The surface this nanobody covers is a mostly helical patch on the P-II family nitrogen regulator of Kiloniella laminariae, where hydrophobic side chains lie among polar ones and exposed backbone.

Target sequence: MSDKKQPKLVVIITESVIETTLLTDLEVLGVKGFTISDVRGRGHRGTRAGEWGIDGNIRIEIVCGESLSDQILAFLEQKYYDNYAMITYCSDVSVIRPEKFLG

Starting nanobody (VHH): EVQLQASGGGLVQAGGSLRLSCAASGRNVIIPAMAWFRQAPGKEREFVTAIQGYGGSTSYTDSVKGRFTISRDNAKNTVYLEMNSLKPEDTAVYYCATVRGGDLDEDYEPSEVDYWGQGTQVTVSS

In silico complex, binder last:
């Protein structure tokens, strides 16, 4: 019935101080696996007082299906984007044994 | 704790339509995925359809695809089930439920429900 499922890679780059809260919320949404790395970078946006510095950032990578990726993006826009420095993007990926990541 | 109130059931002729509503109260900050199940007389509850809390993705069991549409209005904390082209086989008590999030690739089982609403009877006469 579902003829093809397109795995997605969701990348979230944000402030490390929200890591625990963010991961807890993502697990409630149904995220089961992720990778986190410490990263350095500077964001471009209309932040006040330079809230997004070069240090103290994390990158979270999530491989999942299209339904969950859409949910993650909508959730972050609704609950996180107004209050925290954050960049989120999604791309199509190919993975080995895609059923491991799709539910 | 989440409380679910389903309404909109009734008697309808085959080929007719009904709209069910499920209002949620006492919710957490995170909007859960929601599902409709149904139970025909003498049978176990079976999955009908689900919708994500965010992003609007949906899934349907095969027997209702193209006839039923789930939707939600987050401002009203309400989930709807539009049922069209109803058949006598659709006769059942319909339950709304919260389900744990994830990809909507598979039908949910009743054991995967977190909270059940009270049922509303749908009867389709021939």
């Amino acid at each position: 019935m579902s003829d093809k499922k397109q795995p997605k890679l969701v990348v979230i780059i944000t402030e490390s101080v929200i890591e625990t809260t963010l991961l807890t919320d993502l697990e409630v949404l149904g995220v089961k696996g992720f990778t986190i790395s410490d990263v350095r970078g500077r964001g471009h946006r209309g932040t006040r007082a330079g809230e997004w510095g070069i240090d103290g950032n994390i990158r979270i990578e999530i491989v999942c299906g299209e339904s969950l990726s859409d949910q993650i993006l909508a959730f972050l826009e609704q609950k996180y984007y107004d209050n925290y420095a954050m960049i989120t993007y999604c791309s199509d990926v190919s993975v080995i044994r895609p059923e491991k990541f799709l539910g | 704790e989440v409380q679910l109130q389903a309404s909109g059931g009734g008697l309808v002729q085959a080929g007719g339509s009904l709209r069910l509503s499920c209002a949620a109260s006492g919710r957490n900050v995170i909007i859960p995925a929601m599902a409709w199940f149904r139970q025909a007389p003498g049978k176990e509850r079976e999955f009908v359809t689900a919708i994500q809390g965010y992003g609007g993705s949906t899934s349907y069991t095969d027997s209702v695809k193209g006839r039923f549409t789930i939707s939600r209005d987050n401002a009203k904390n309400t989930v709807y089930l539009e049922m069209n082209s109803l058949k006598p086989e659709d006769t059942a008590v319909y339950y709304c439920a919260t389900v744990r999030g994830g990809d909507l690739d598979e039908d949910y089982e009743p054991s995967e429900v977190d909270y059940w609403g009270q049922g509303t009877q749908v009867t389709v006469s021939s």

All structures and outcomes here are computer predictions, not measurements. Numbering runs sequentially along each chain, without an antibody scheme. Every substitution is in the binder, and each candidate is compared with the parent sequence, the best design so far.

Problem: Tyr54 in CDR2 rests against target Leu29, Gln71, Ala74, Phe75 and Gln78, and its backbone hydrogen-bonds to Gln71. Does p.Tyr54Phe strengthen, weaken or preserve binding?

Solution: It weakens it greatly, by this estimate, leaving no reliable pose. Only the hydroxyl is removed, so that group seems to matter, though the parent's contacts do not show why.

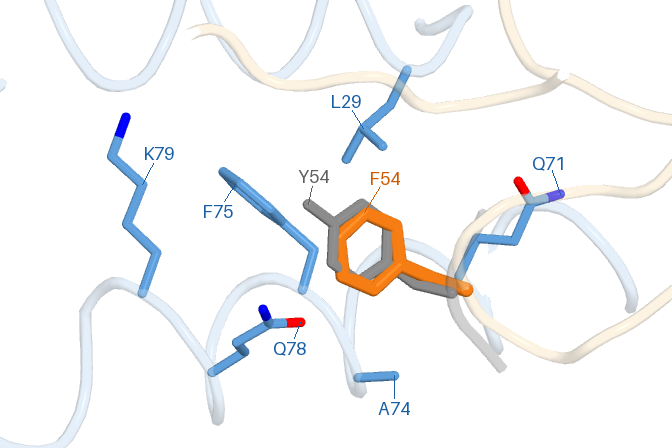
The p.Tyr54Phe site with target Leu29, Gln71, Ala74 and Phe75; close-ups show old side chains in gray, new ones in orange and target residues in blue. Each close-up shows one of several predicted models, with close polar atoms joined by dashes; a bond that most other predictions lack is treated as absent in the text.

Problem: Gln52 in CDR2 hydrogen-bonds to target Ser67 and leans on Gln71. What is the call on p.Gln52Phe: keep, cut or indifferent?

Solution: Cut; predicted binding worsens, and the pose becomes uncertain. A phenyl ring cannot replace the amide's hydrogen bond, which probably matters beside these polar residues.

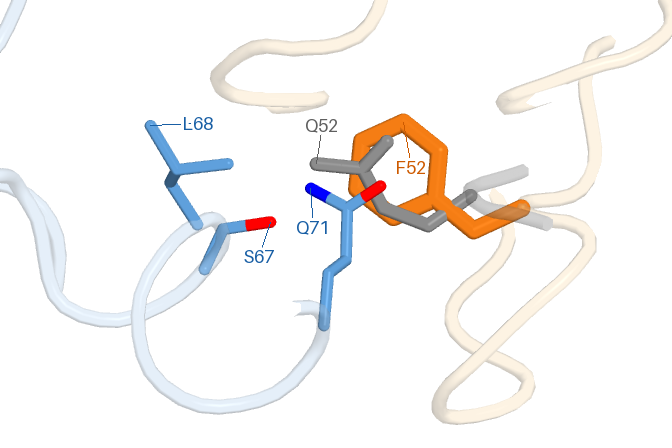
The p.Gln52Phe site with target Ser67, Leu68 and Gln71.

Problem: Ile30 in CDR1 touches target Asp25, Val28 and Phe75, while Tyr54 covers the patch around Ala74. If built, would p.Ile30Val/p.Tyr54Thr beat the parent?

Solution: Probably not; it is predicted to fall far short, with no settled pose. Both side chains shrink, which may cost hydrophobic coverage, but their effects cannot be separated.

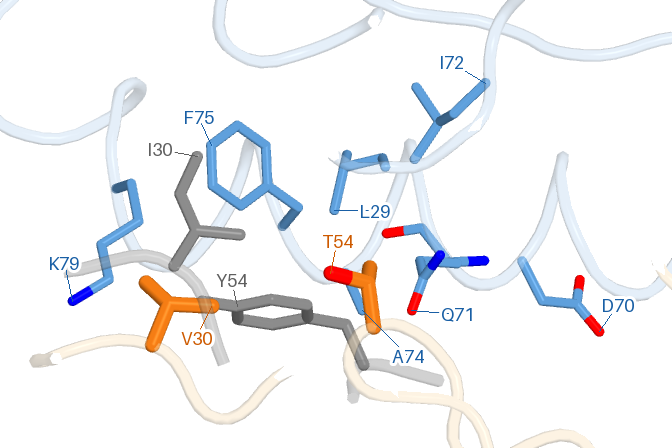
The p.Ile30Val/p.Tyr54Thr candidate laid onto the parent's pose, with target Leu29, Ala74 and Phe75.

Problem: The backbones of Gly53 and Tyr54 hydrogen-bond to target Gln71, and Asp103 in CDR3 bonds to the backbone of target Gly65 and Leu68. Does p.Gly53Tyr/p.Tyr54Asn/p.Asp103Val damage the interface?

Solution: Yes, modelled binding suffers badly, and no dependable pose emerges. Losing the ring at 54 or the carboxylate at 103 could be responsible; the effect of tyrosine at 53 is unknown.

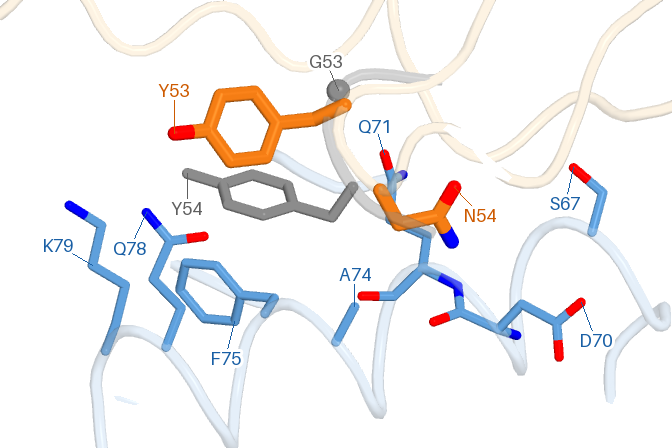
The p.Gly53Tyr and p.Tyr54Asn sites laid onto the parent's pose, with target Ser67, Gln71 and Phe75.

Problem: Arg100 in CDR3 makes no lasting contact with the target. Is p.Arg100Ile an improvement?

Solution: No, it is a large predicted regression, without a trustworthy pose. The contacts do not explain this, though arginine may support the loop's shape.

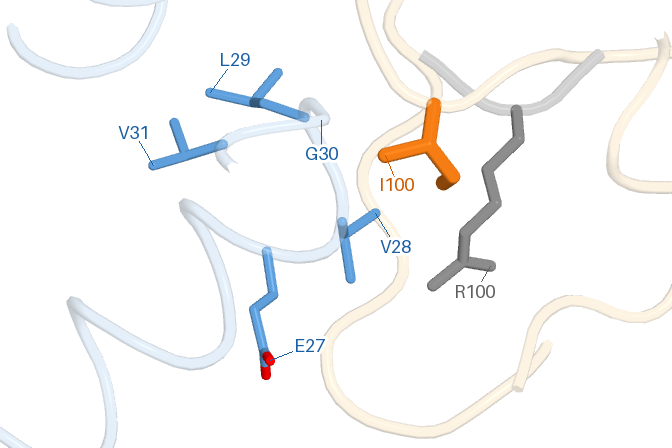
The p.Arg100Ile site with target Glu27, Val28 and Leu29.

Problem: Gly55 in CDR2 only grazes target Asp70 and Ala74. Is p.Gly55Ser expected to strengthen, weaken or preserve binding?

Solution: The estimate is a sharp weakening, with the binder no longer placed reliably. Glycine's faint contacts offer no explanation.

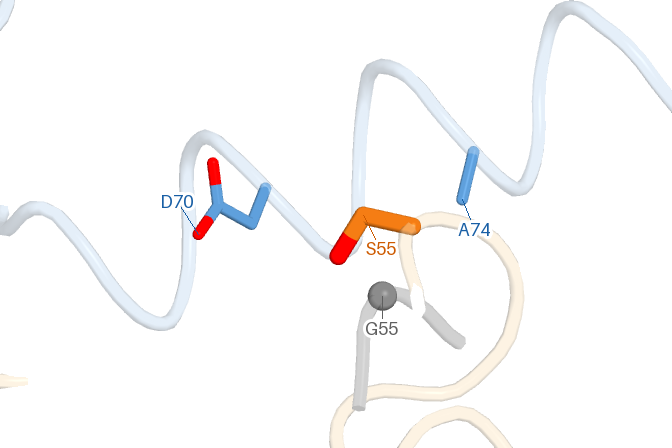
The p.Gly55Ser site with target Asp70 and Ala74.

Problem: Tyr54 lies against the target's Ala74 patch, Asp103 bonds to target backbone, and Asp105 in CDR3 has no consistent partner. Keep, cut or indifferent on p.Tyr54Phe/p.Asp103Asn/p.Asp105Ser?

Solution: Cut; computed binding is far worse and the pose is unresolved. Phenylalanine at 54 does this much harm alone, so we learn little about the aspartates.

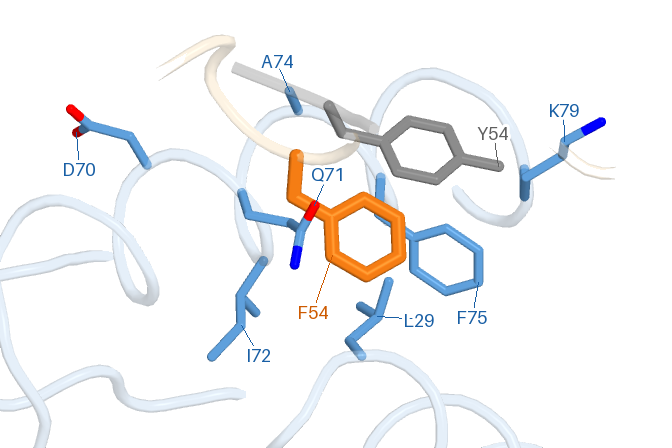
The p.Tyr54Phe site laid onto the parent's pose, with target Leu29, Gln71 and Phe75.

Problem: Gly55 skims target Asp70 and Ala74, Asp103 holds the backbone of target Gly65 and Leu68, and Leu104 in CDR3 brushes target Ser67. Would p.Gly55Asn/p.Asp103Trp/p.Leu104Phe outperform the parent?

Solution: Probably not; the prediction puts it far behind, with no convincing pose. Tryptophan cannot accept hydrogen bonds as aspartate does, making it a plausible but unproven cause.

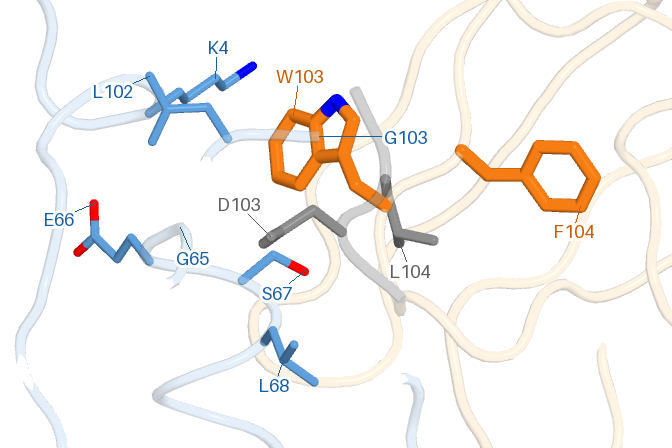
The p.Asp103Trp and p.Leu104Phe sites with target Gly65, Ser67 and Leu68.

Problem: Tyr54 nestles against target Leu29, Ala74 and Phe75, whereas Arg100 has no stable target contact. Does p.Tyr54Leu/p.Arg100Trp harm the interface?

Solution: Yes, binding likely suffers heavily in the model, which finds no firm pose. Both positions have already proved sensitive on their own, so either could account for it.

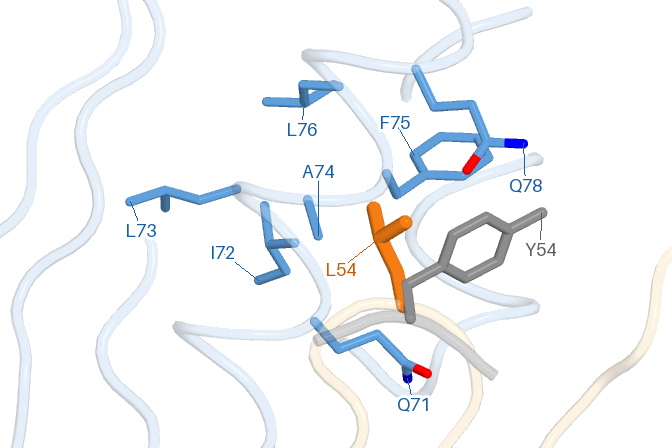
The p.Tyr54Leu site laid onto the parent's pose, with target Gln71, Ala74 and Phe75.

Problem: Gly55 sits just within reach of target Asp70 and Ala74. Does p.Gly55Thr represent an improvement?

Solution: Yes, a predicted improvement, and it becomes the parent sequence. Thr55 packs against target Asp70 and Gln71, and its backbone hydrogen-bonds to Gln71. Binder Pro32 and Tyr54 gain backbone bonds to target Gln71 and Gln78 respectively, while Gln52 loses its packing on Gln71. Since serine fares poorly, threonine's extra methyl may supply useful packing or steady the loop.

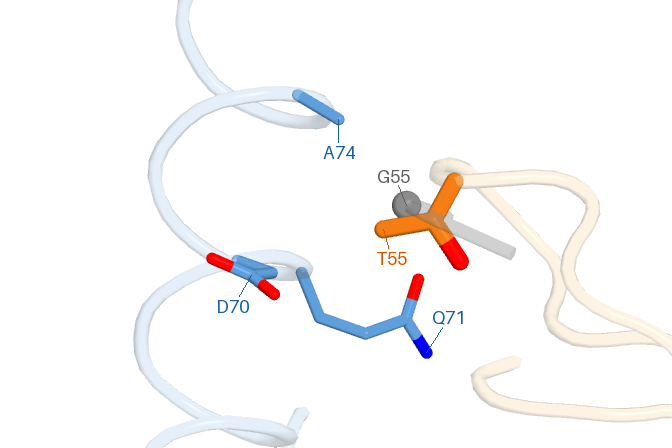
The p.Gly55Thr site with target Asp70, Gln71 and Ala74.

Problem: Asp103 now touches target Gly65 and Leu68 and hydrogen-bonds to the Leu68 backbone. Does p.Asp103Glu strengthen, weaken or preserve binding?

Solution: It strengthens it, by this estimate, and joins the parent. Glu103 bonds to the backbone of target Gly65, Ser67 and Leu68, and its packing extends to target Leu102 and Gly103. The longer side chain probably brings the carboxylate closer to backbone NH groups at the start of the helix, a natural home for negative charge. Around target Gln71, binder Gly102 and Leu104 gain contacts while Pro32 and Tyr54 lose theirs.

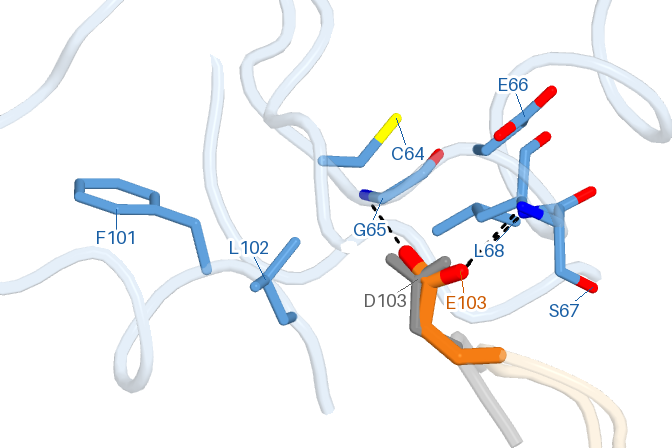
The p.Asp103Glu site with target Gly65, Ser67, Leu68 and Leu102.

Problem: Pro32 in CDR1 sits against target Val28 and Leu29. Should p.Pro32Met be kept, cut or treated with indifference?

Solution: Cut; predicted binding drops steeply, and the pose is no longer credible. Proline's compact ring may both fit this hydrophobic spot and brace the loop in a way flexible methionine cannot.

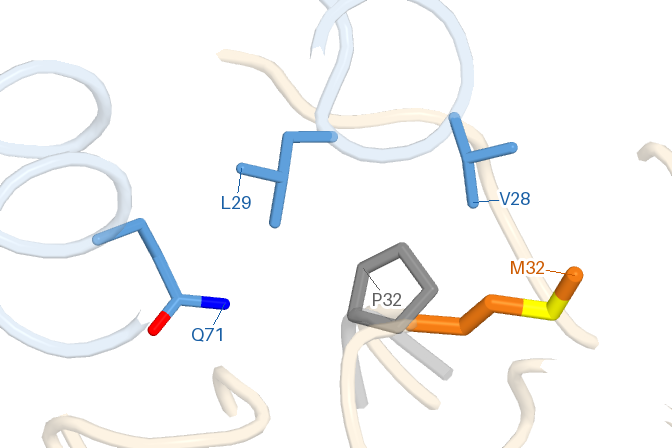
The p.Pro32Met site with target Val28, Leu29 and Gln71.

Problem: Val99 in CDR3 has no regular target contact; Leu104 touches target Gln71 and bonds through its backbone to Ser67. Would p.Val99Leu/p.Leu104Phe beat the parent?

Solution: Most likely yes, according to the model, and both substitutions carry forward. Leu99 stays off the interface, and Phe104 keeps the Ser67 bond but leaves Gln71. Binder Pro32 and Gln52 regain contact with Gln71, and Gln52 bonds to the Ser67 backbone. Binder Gly102 loses its Gln71 bond, and Glu103 its contact with target Gly103. The benefit may come from the loops resettling, and neither substitution can claim it alone.

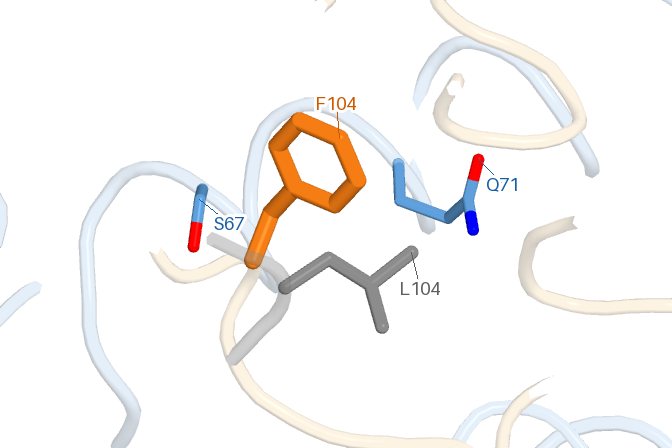
The p.Leu104Phe site with target Ser67 and Gln71.

Problem: Thr55 presses against target Asp70 and Gln71. Does p.Thr55Ile damage the interface?

Solution: Yes, the predicted damage is severe, with no reliable placement. Isoleucine keeps the branching but trades the hydroxyl for hydrocarbon bulk, probably a poor match for these polar neighbours. Together with serine, this suggests the site needs both threonine's shape and its polarity.

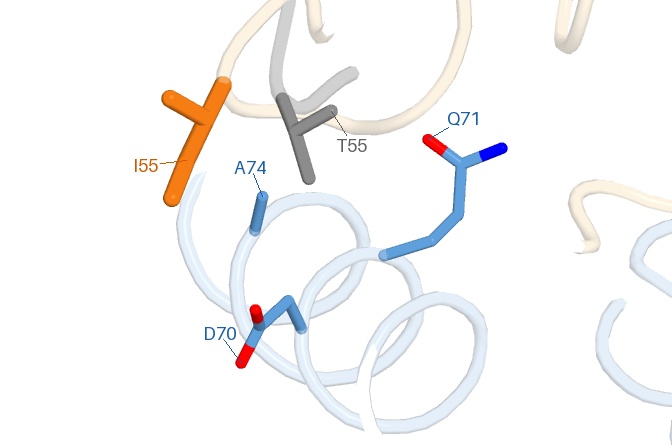
The p.Thr55Ile site laid onto the parent's pose, with target Asp70, Gln71 and Ala74.

Problem: Asp107 in CDR3 does not engage the target consistently. Is p.Asp107Glu an improvement?

Solution: No; predicted binding is about the same, so the parent stays. Glu107 also finds no lasting partner, and keeping the charge away from the interface presumably changes little.

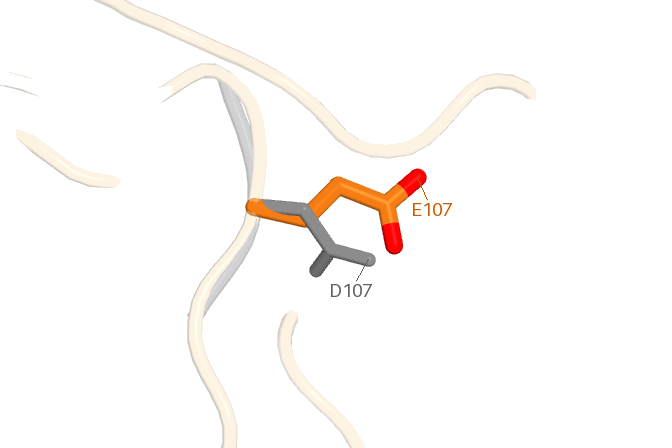
The p.Asp107Glu site, with no target residue close enough to draw.

Problem: Gln52 bonds to the target's Ser67 backbone and touches Gln71; Tyr54 covers the Ala74 patch, with backbone bonds to target Gln71 and Gln78. Will p.Gln52Pro/p.Tyr54Ala strengthen, weaken or preserve binding?

Solution: It weakens it drastically, by this estimate, and no clear pose remains. Removing both the amide and the ring probably strips CDR2 of much of its grip.

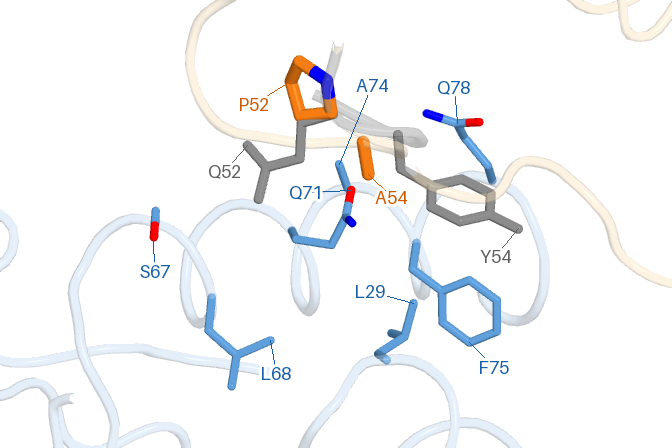
The p.Gln52Pro/p.Tyr54Ala candidate laid onto the parent's pose, with target Ser67, Gln71 and Phe75.

Problem: Thr55 meets target Asp70 and Gln71, and Glu103 bonds to the backbone of target Gly65, Ser67 and Leu68, as well as Ser67's side chain. Keep, cut or indifferent on p.Thr55Gly/p.Glu103Asp?

Solution: Cut; modelled binding is much worse. Gly55 merely grazes target Ala74, and Asp103 touches Ser67 but hydrogen-bonds only to the Leu68 backbone. Binder Pro32, Gln52 and Tyr54 also lose hydrogen bonds. Undoing both earlier gains suggests that they still support the wider interface.

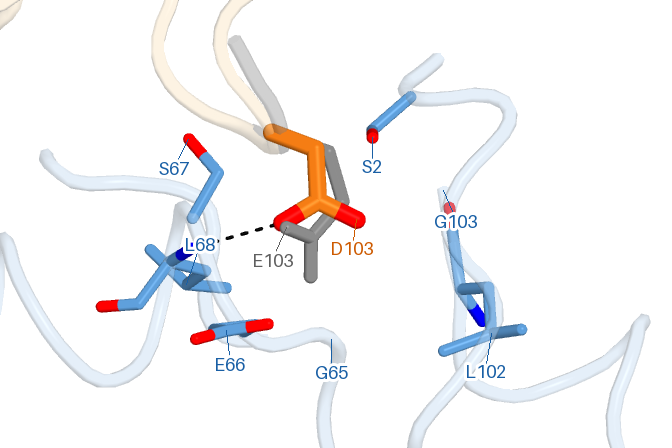
The p.Glu103Asp site with target Gly65, Ser67 and Leu68.

Problem: Gly53 lightly touches target Gln71, Asp105 now forms a salt bridge with target Lys4, and Pro110 in CDR3 has no persistent target contact. If built, would p.Gly53Trp/p.Asp105Lys/p.Pro110Val beat the parent?

Solution: Most likely yes, the model says, and all three are kept. Trp53 still only brushes Gln71, the salt bridge disappears, and neither Lys105 nor Val110 holds the target. Binder Tyr54 gains packing against target Lys79, but the contacts do not clearly explain the gain or credit any single substitution.

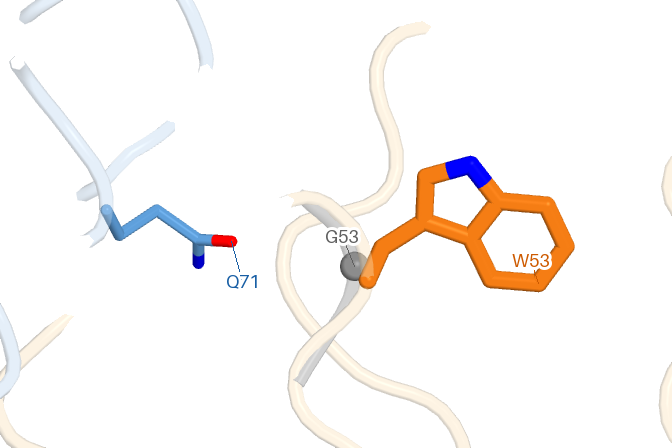
The p.Gly53Trp site with target Gln71.

That candidate is the best overall, with a confidently modelled interface and far better predicted binding than the start. It carries p.Gly53Trp/p.Gly55Thr/p.Val99Leu/p.Asp103Glu/p.Leu104Phe/p.Asp105Lys/p.Pro110Val.

Final sequence: EVQLQASGGGLVQAGGSLRLSCAASGRNVIIPAMAWFRQAPGKEREFVTAIQWYTGSTSYTDSVKGRFTISRDNAKNTVYLEMNSLKPEDTAVYYCATLRGGEFKEDYEVSEVDYWGQGTQVTVSS

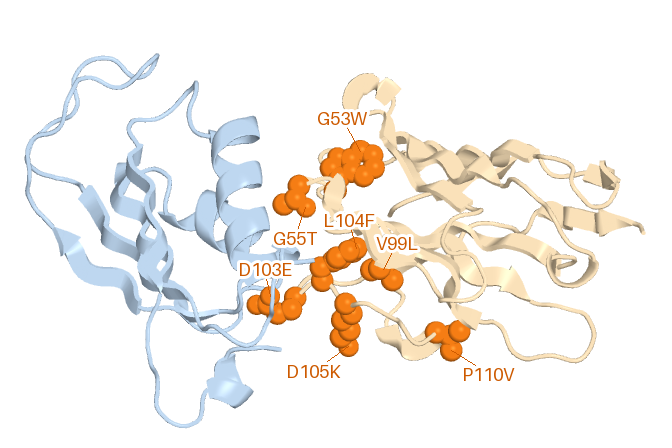
The whole final complex, with the target in pale blue, the binder in pale orange and side chains that differ from the start as orange spheres.

What does this target want? The predictions favor covering its hydrophobic patch, around Val28, Leu29, Ala74 and Phe75, with the binder's Ile30, compact Pro32 and Tyr54, hydroxyl included. Along the polar edge they favor a hydrogen-bonding glutamine at 52 beside target Ser67 and Gln71, and a small, branched, polar threonine at 55 against Asp70 and Gln71. At 103 they favor glutamate, long enough to reach the backbone of target Gly65, Ser67 and Leu68. Backbone bonds from binder Gly102 to target Leu29 and from Phe104 to Ser67 complete the hold.

The predictions argue against replacing Tyr54, putting phenylalanine at 52 or methionine at 32, and using serine or isoleucine at 55. They also favor leaving Arg100 in place, even though it makes no lasting contact with the target.